Researcher: What is the starting design, and how does it sit on its target? I have a 67-residue minibinder against a putative pterin-4-alpha-carbinolamine dehydratase.

The target sequence is: MSNLHELKCEACHIDAPKVTDLELEEMLQGISQWRVIERDGIKQLEREFTFKNFKLAWAFSNKIAELAEAEFHHPTITLEWGKVTVCWWSHSAKGLHKNDFICAAKTDRCLE

The starting binder sequence is: SMVVRTKNPDYEFVAVLGPFRGQWRATIEKFDRHTGALLEEREVVGTRAEARAAFFAFMQAMARELQ

In silico complex, binder last:
């Protein structure tokens, strides 16, 4: 199985199909600290990251924003003192697409 | 669209970068957390590079104000 963080996000068109339940289960193995949540009927990948202070949390959130621009895939980032919550989901799929898993894996690598 | 939310006890900031009518737009909005009122907003519309630069400048401004 290819490492998710090594893949490049692909173009995603309006009404792109969501990942299947089997695909979801397989790809979650590579991002085991992420959880699938649902907001307003839309499945999302979410992980909270904790830090010692605001400056470190801000630096991490900035790295994720840079990653999003490099991959042309955009998350929702919530930055608080000592905490960053990152949500990946695909507007075009109205749920989860392979790109969300790729970007979640790349997000984990930003801790290095 | 990329959305970054950040807050302290008094304010919430929301910065957004995304496509806008064939161009790109970066916005930042500052809200009073107690009333929900929009206190300030700024917008840059232009090329992707211009909006991206504005978006990251907005992130720095949020960090300076919320630290």
């Amino acid at each position: 199985m290819s490492n998710l963080h090594e893949l490049k996000c692909e173009a995603c068109h309006i009404d792109a199909p969501k990942v299947t339940d089997l695909e979801l289960e397989e790809m979650l193995q590579g991002i085991s600290q992420w959880r699938v949540i649902e907001r307003d009927g839309i499945k999302q990948l979410e992980r909270e990251f904790t830090f010692k202070n605001f400056k470190l949390a801000w630096a991490f959130s900035n790295k994720i924003a840079e990653l999003a621009e490099a991959e042309f895939h955009h998350p929702t980032i919530t930055l608080e003192w000592g905490k960053v919550t990152v949500c990946w989901w695909s507007h075009s799929a109205k749920g989860l697409h392979k790109n969300d898993f790729i970007c979640a894996a790349k997000t984990d690598r930003c801790l290095e | 669209s990329m959305v970054v939310r950040t807050k302290n006890p008094d304010y919430e900031f929301v910065a957004v970068l995304g496509p806008f009518r064939g161009q790109w737009r970066a916005t930042i909005e500052k809200f009073d957390r107690h009333t929900g009122a929009l206190l300030e907003e700024r917008e840059v519309v232009g090329t992707r590079a211009e909006a991206r630069a504005a978006f990251f400048a907005f992130m720095q401004a949020m960090a300076r104000e919320l630290q």

Modeller: Every structure and effect here is computed rather than measured, with each outcome resting on how a structure prediction rates the interface. The binder's first strand pairs with a target strand, with binder Val3 and Arg5 making backbone hydrogen bonds to target Pro75, Ile77 and Leu79. Binder Met2 lies between the target's helix and the loop carrying its His74.

The binder's helix covers the neighbouring surface. Its Arg48 and Arg52 form salt bridges with target Glu69, its Phe56 rests around target Ala65, and its far end reaches target Trp58 and Phe54.

Researcher: What does the binder mutation Thr6→Ile do?

Modeller: It is expected to enhance affinity, and this design becomes the parent. Thr6, in the first strand, touches target Leu79 and hydrogen bonds to its backbone. Isoleucine gives up that bond but reaches target Phe54 and Trp58 as well as Leu79, while binder Lys7 gains a backbone hydrogen bond to Leu79. A nonpolar, strand-favoring side chain plausibly suits this hydrophobic patch.

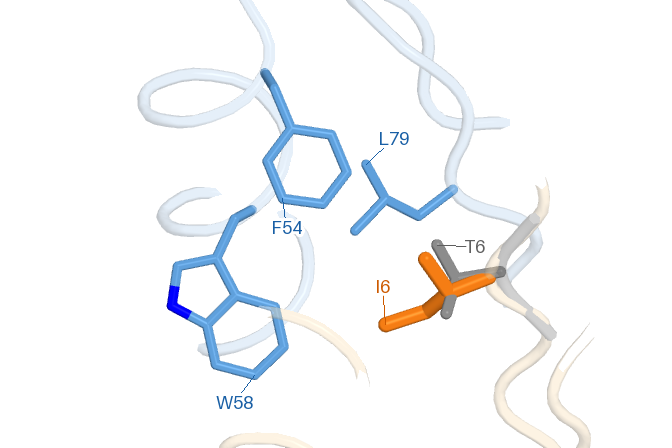
Thr6→Ile is shown with the old side chain in gray, the new one in orange, and target Phe54, Trp58 and Leu79 in blue. These views use one predicted model apiece and draw its polar contacts as dashes; some don't hold up in repeat predictions, and the text doesn't count them.

Researcher: With Ile6 in place, what about Ser1→Thr + Lys7→Asn?

Modeller: The predicted effect is negative, so the parent stays. At the binder's tip, Ser1 only grazes target His74 and Pro75, whereas Thr1 makes a hydrogen bond involving the backbone with His74. In the first strand, Asn7 keeps the backbone bond to target Leu79 but loses lysine's contact with target Glu80. Removing a positive side chain beside that acid may be the cost, though the two mutations are not separated.

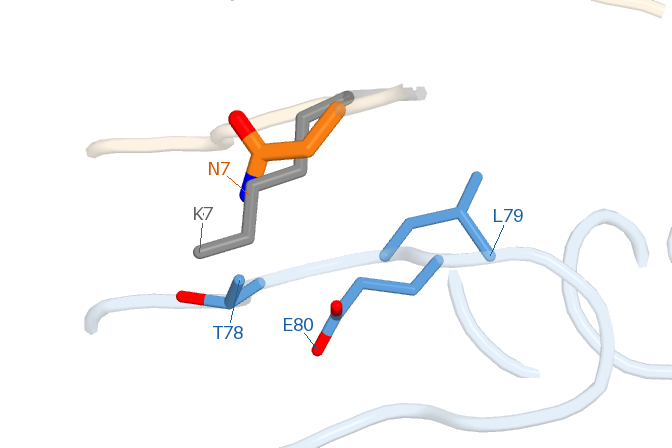
Lys7→Asn is shown with target Thr78, Leu79 and Glu80.

Researcher: How does Met2→Ile + Arg5→Phe fare?

Modeller: This design is expected to be a much weaker binder. Met2 touches target Ala65, Ala68, Glu69, His74 and Pro75, while the shorter, branched isoleucine retains only Ala68 and Glu69. Phe5 keeps arginine's backbone bonds and lies against target Thr76 and Thr78, but binder Val3 loses its backbone bond to target Pro75. The beginning of the strand seems to loosen, and either mutation could contribute.

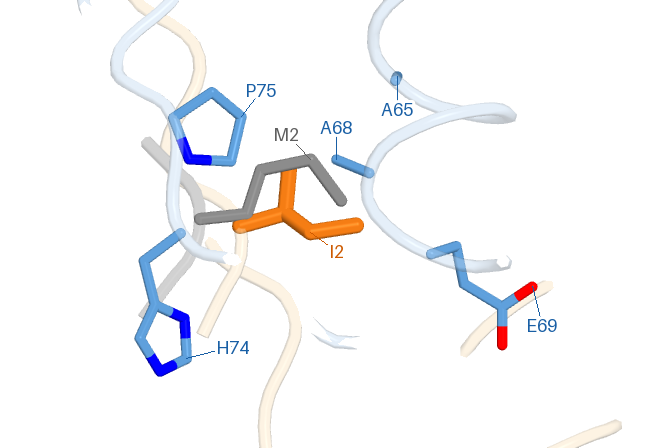
Met2→Ile is shown with target Ala65, Ala68, Glu69, His74 and Pro75.

Researcher: And Ala63→Thr, in the binder's helix?

Modeller: It is expected to reduce affinity. Both alanine and threonine touch target Phe54 and Trp58, so the contacts do not explain the drop. Threonine's lower preference for helices, or its hydroxyl beside aromatic rings, might be responsible.

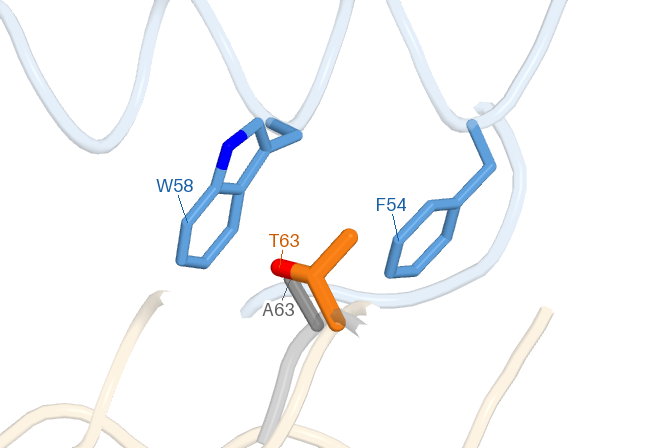
Ala63→Thr is shown beside target Phe54 and Trp58.

Researcher: What happens with Met59→Gln?

Modeller: The predicted effect is neutral, and the parent keeps methionine. Met59, in the helix, rests against target Trp58 and Ala65, while glutamine hydrogen bonds to target Asn62 instead. Elsewhere, binder Arg64 gains contact with Trp58 and binder Ile6 loses it. The gains and losses may roughly cancel.

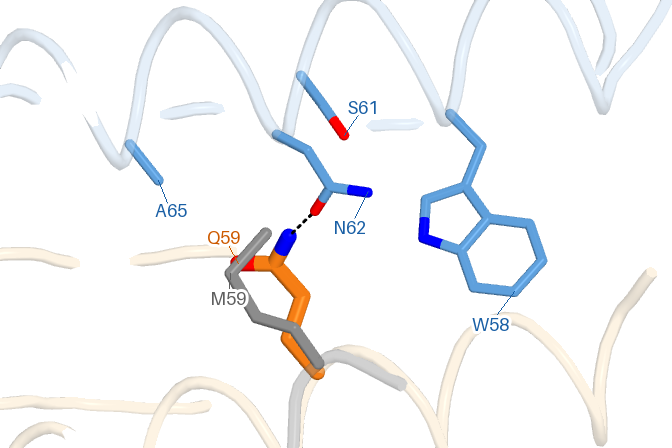
Met59→Gln is shown with target Trp58, Ser61, Asn62 and Ala65.

Researcher: What is predicted for Met2→Arg + Phe56→Gln?

Modeller: A large negative effect. In the parent, Met2 from the strand and Phe56 from the helix both cover target Ala65 and Glu69. The mutated binder cannot be placed reliably, so there are no new contacts to interpret. Making both side chains polar probably removes important nonpolar packing, but their shares are unknown.

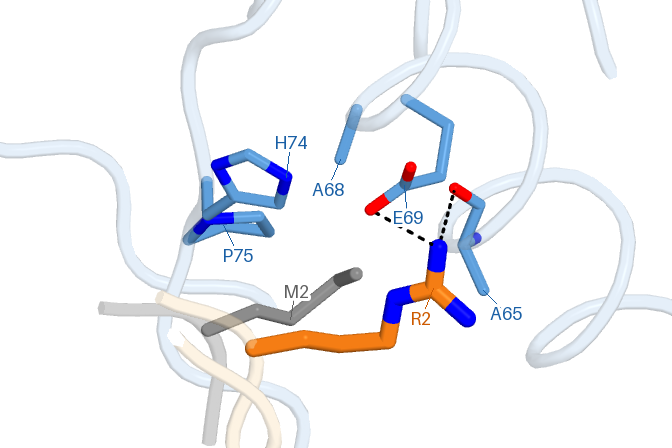
Met2→Arg is shown with target Ala65, Ala68, Glu69, His74 and Pro75.

Researcher: How about Gln60→Met?

Modeller: Affinity is expected to stay about the same, and the mutation is not kept. Gln60, in the helix, leans on target Trp58, whereas methionine only brushes it. Extra hydrophobicity apparently adds little when the side chain does not settle against the ring.

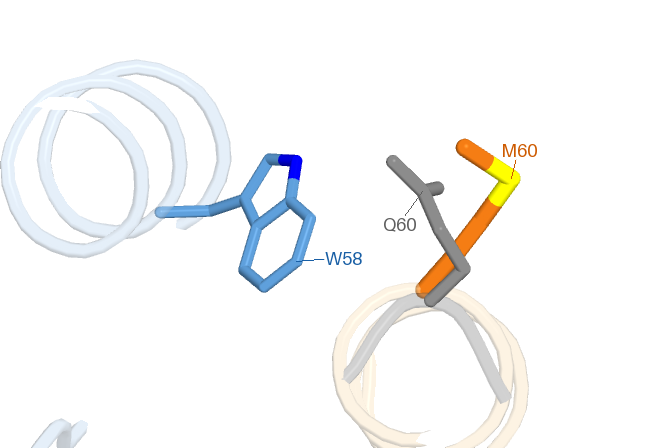
Gln60→Met is shown beside target Trp58.

Researcher: And Gln60→Tyr + Ala63→Leu?

Modeller: The predicted effect is again neutral, leaving the parent unchanged. Tyr60 still touches target Trp58, and Leu63 still touches target Phe54 and Trp58. Nearby contacts shuffle, with binder Met59 gaining target Ser61 but losing Ala65, and binder Ile6 losing Trp58. Since leucine is tolerated in this pair, size alone seems an unlikely explanation for the Thr63 result.

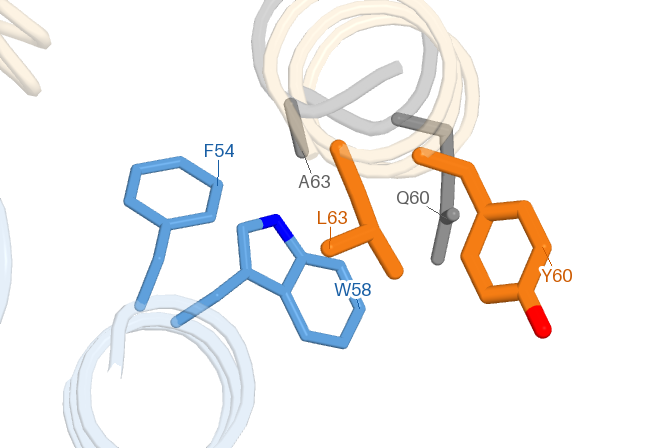
Gln60→Tyr + Ala63→Leu is shown with target Phe54 and Trp58.

Researcher: What does Phe56→Gly do?

Modeller: It is expected to reduce affinity. The phenylalanine ring covers target Ala65, Glu66 and Glu69, and glycine makes no lasting contact. Binder Met2 also loses target Ala68, and binder Met59 loses Ala65. The ring probably supports its neighbours' packing as well as its own, and glycine may also make this stretch of helix more flexible.

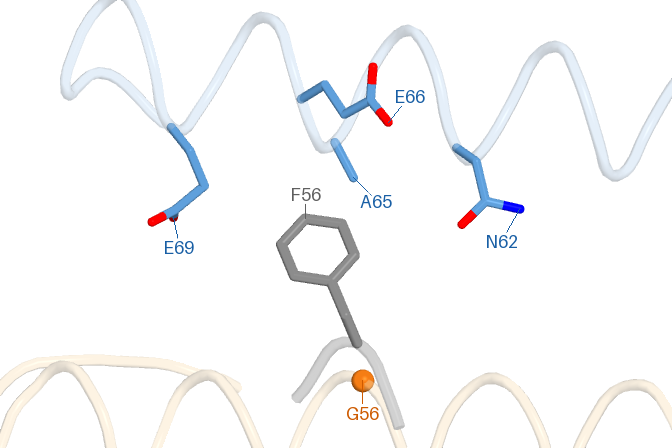
Phe56→Gly is shown with target Asn62, Ala65, Glu66 and Glu69.

Researcher: How does Ile6→Lys + Phe56→Thr compare with the parent?

Modeller: It is expected to be a far weaker binder. Its position on the target is too uncertain to describe. In the parent, Ile6 meets target Phe54, Trp58 and Leu79, and Phe56 lies along the target helix. A charge in the first patch and a small polar group in the second could each be harmful.

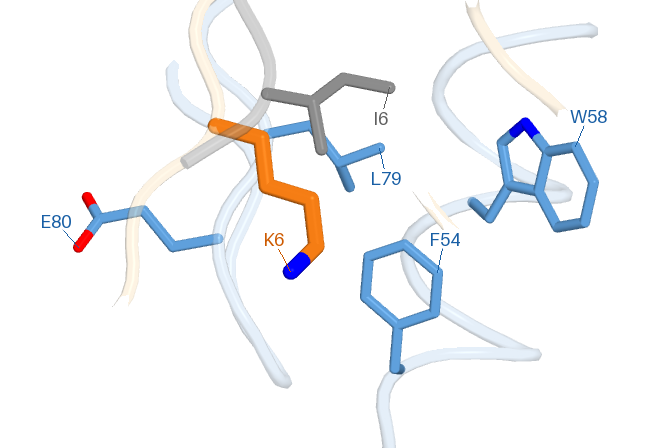
Ile6→Lys is shown with target Phe54, Trp58, Leu79 and Glu80.

Researcher: What about Lys7→Thr + Arg52→His?

Modeller: The predicted effect is strongly negative. Thr7 preserves the backbone bond to target Leu79 but drops the contact with target Glu80. In the helix, His52 still touches target Glu69, with a hydrogen bond replacing arginine's salt bridge. Both mutations remove a positive charge beside a target acid, which suggests that charge pairing matters without showing which site matters more.

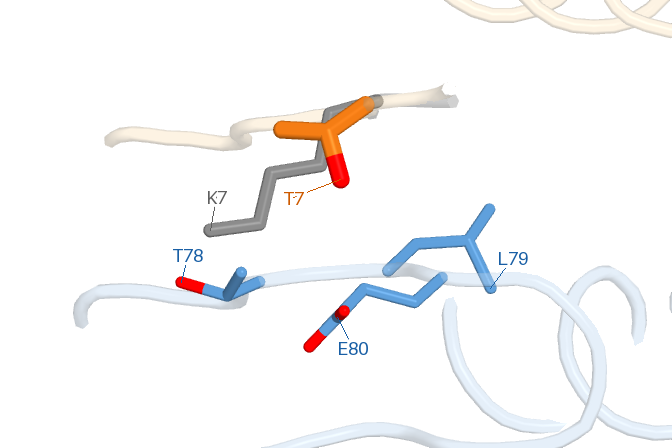
Lys7→Thr is shown with target Thr78, Leu79 and Glu80.

Researcher: And Val4→Met + Gln67→Ser?

Modeller: This design is expected to be a stronger binder and becomes the parent, carrying Met4, Ile6 and Ser67. Val4, in the first strand, touches only target Ile77, while the longer methionine also reaches target Ser61 and Leu79. Binder Met59 gains contact with target Asn62. At the binder's end, Ser67 touches target Phe54 just as glutamine does. Fuller packing between the target's strand and helix is a plausible reason, but the gain belongs to the pair.

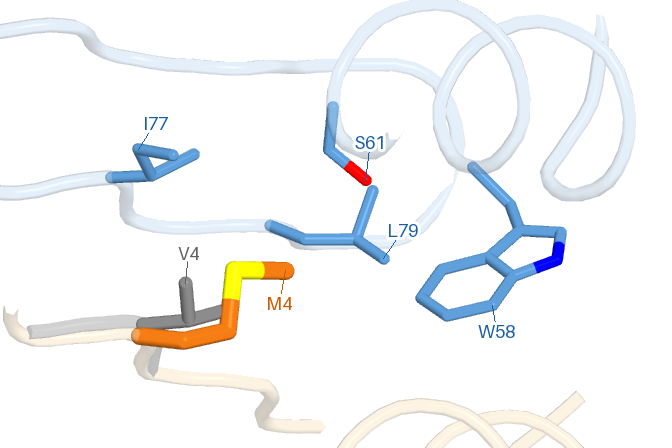
Val4→Met is shown with target Trp58, Ser61, Ile77 and Leu79.

Researcher: From that parent, what does Met4→Val + Ile6→Thr do?

Modeller: It is expected to reduce affinity. Val4 keeps target Ile77 but loses Ser61 and Leu79, and Thr6 keeps target Leu79 but loses Phe54 and Trp58. Binder Arg52 also loses a salt bridge with target Glu66. Contacts gained elsewhere apparently do not make up for the thinner packing along the strand.

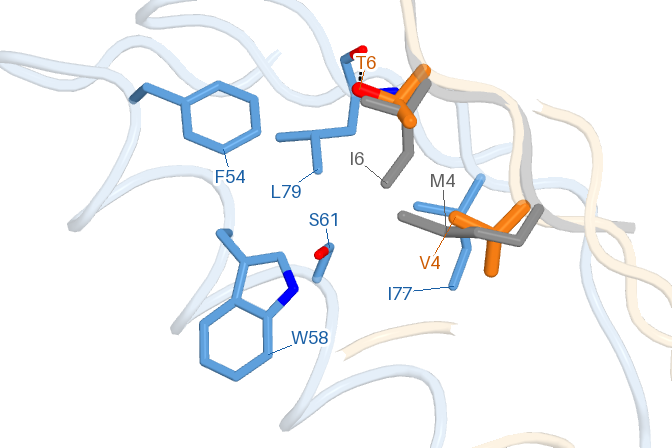
Met4→Val + Ile6→Thr is shown with target Phe54, Trp58, Ser61, Ile77 and Leu79.

Researcher: What about Ile6→Thr + Ser67→Gln?

Modeller: Here too the predicted effect is negative, and the parent stays. Thr6 touches target Phe54 and Leu79 but no longer Trp58, and binder Phe56 loses target Glu69. Either residue at binder position 67 touches Phe54. The result fits the earlier advantage of isoleucine over threonine, although Gln67 may contribute.

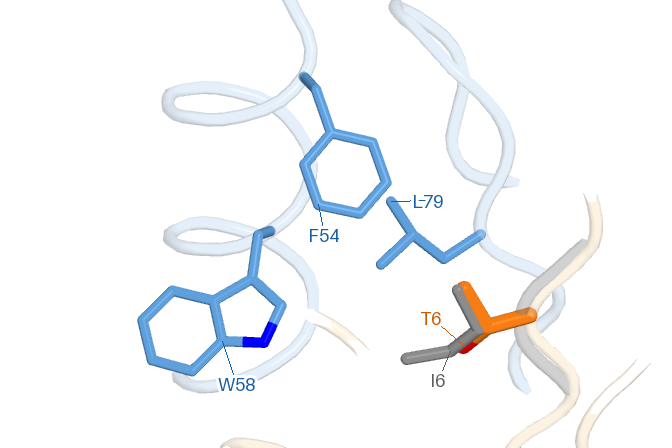
Ile6→Thr is shown with target Phe54, Trp58 and Leu79.

Researcher: And Ile6→Thr + Met62→Gly?

Modeller: The predicted effect is positive, and both mutations pass into the parent. Thr6 retains only target Leu79, losing Phe54 and Trp58. Neither methionine nor glycine at helix position 62 makes a stable target contact. Elsewhere, binder Gln60 gains hydrogen bonds to target Trp58 and Asn62, binder Lys7 gains contact with target Thr78, and binder Met59 leaves Trp58.

Removing the methionine side chain may let the helix settle differently and offset the loss of isoleucine. That is an inference, since Gly62 never appears as a single mutation and the mutated residues' own contacts do not explain the gain.

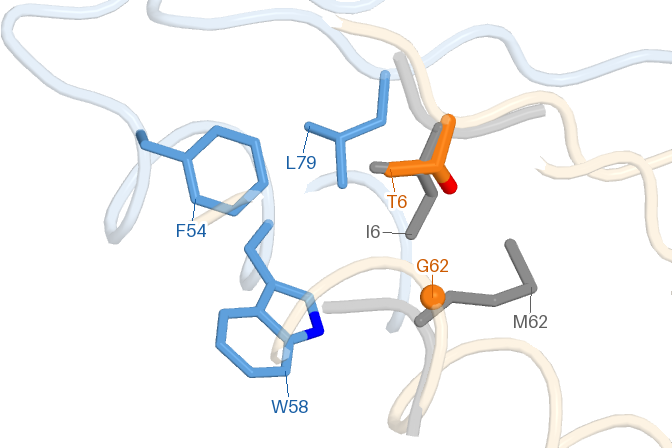
Ile6→Thr + Met62→Gly is shown with target Phe54, Trp58 and Leu79.

Researcher: With Thr6 and Gly62 in place, how does Arg5→Lys + Met59→Arg fare?

Modeller: It is expected to reduce affinity sharply. Lys5 keeps arginine's backbone bonds and its contact with target Thr78. Arg59 trades methionine's packing against target Asn62 and Ala65 for a hydrogen bond to Asn62. Binder Met4, Trp24 and Phe56 lose target Leu79, Phe72 and Glu66, respectively. Glutamine at position 59 is tolerated in an earlier parent, so arginine's charge or length is a likelier problem than polarity alone, and Lys5 cannot be excluded.

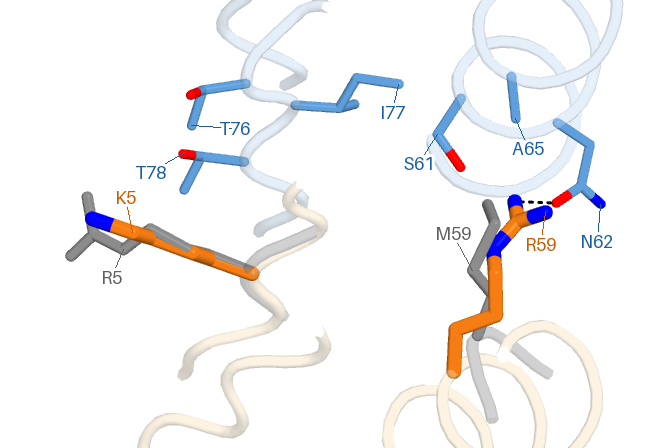
Arg5→Lys + Met59→Arg is shown with target Ser61, Asn62, Ala65, Thr76, Ile77 and Thr78.

Researcher: What does Arg64→Glu do?

Modeller: Predicted affinity is essentially unchanged, and the parent keeps arginine. Either side chain at this helix position only skims target Trp58. Binder Lys7 loses its contact with target Thr78, but position 64 seems too peripheral for the charge reversal to matter.

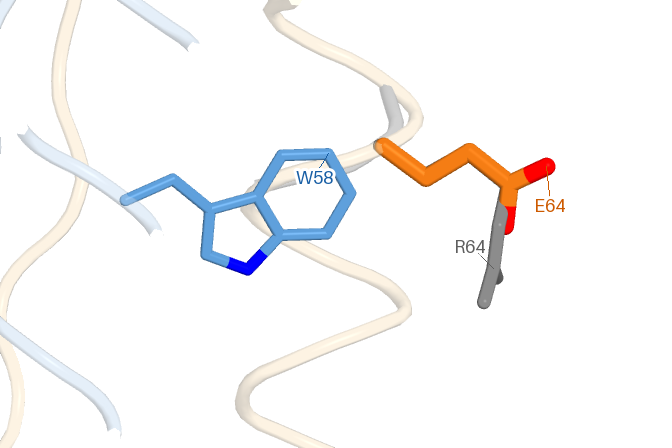
Arg64→Glu is shown beside target Trp58.

Researcher: How about Leu17→Phe?

Modeller: The predicted effect is neutral, so leucine stays. Leu17, in the binder's second strand, hardly reaches target Glu69. Phenylalanine rests against target Glu69 and His74, but binder Trp24 loses target Phe72, which may cancel the benefit.

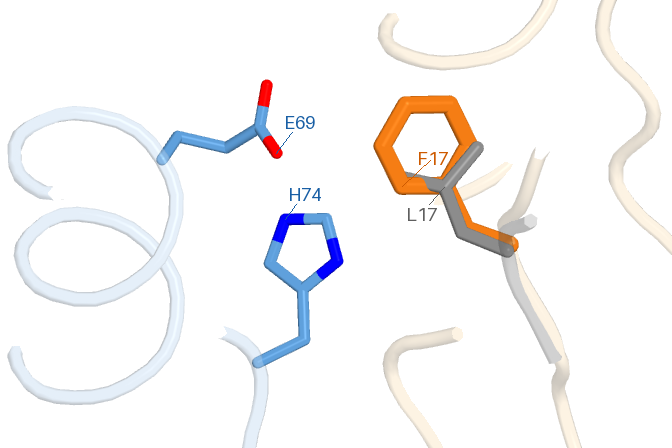
Leu17→Phe is shown with target Glu69 and His74.

Researcher: Which design comes out best overall?

Modeller: The one carrying Val4→Met + Met62→Gly + Gln67→Ser relative to the start, with position 6 back at threonine. It is expected to be a much stronger binder than the starting design, and its interface is predicted with confidence.

Its sequence is: SMVMRTKNPDYEFVAVLGPFRGQWRATIEKFDRHTGALLEEREVVGTRAEARAAFFAFMQAGARELS

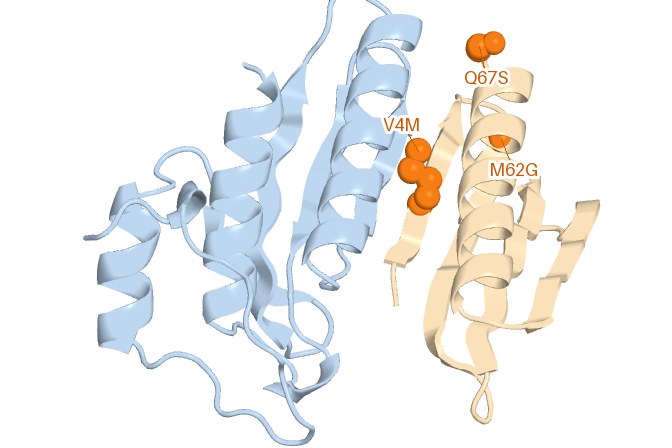
The whole final complex is shown with the target in pale blue, the binder in pale orange and the side chains that differ from the start as orange spheres.

Researcher: So what does this target want from a binder?

Modeller: The predictions favor a strand whose backbone at binder positions 3, 5 and 7 pairs with target Pro75, Ile77 and Leu79, supported by nonpolar packing. That means long, flexible side chains like methionine at binder positions 2 and 4, and a large ring at 56 over target Ala65. Isoleucine is favored at binder position 6 while Met62 is present, though the best design combines Thr6 with Gly62.

They also favor positive side chains near the target's acids, with binder Lys7 beside Glu80, Arg48 beside Glu69, and Arg52 beside Glu66 and Glu69. Much of this evidence comes from paired mutations, so individual preferences are tentative. In the binder's helix, position 59 accepts methionine or glutamine, alanine suits 63, and the substitutions at 60 and 64 change little.

The predictions argue against stripping the ring from binder position 56, putting threonine at 63, or removing the positive charges at 7 and 52. They also disfavor the combinations that put a branched side chain at 2, or a positive charge into the packing positions 2, 6 or 59.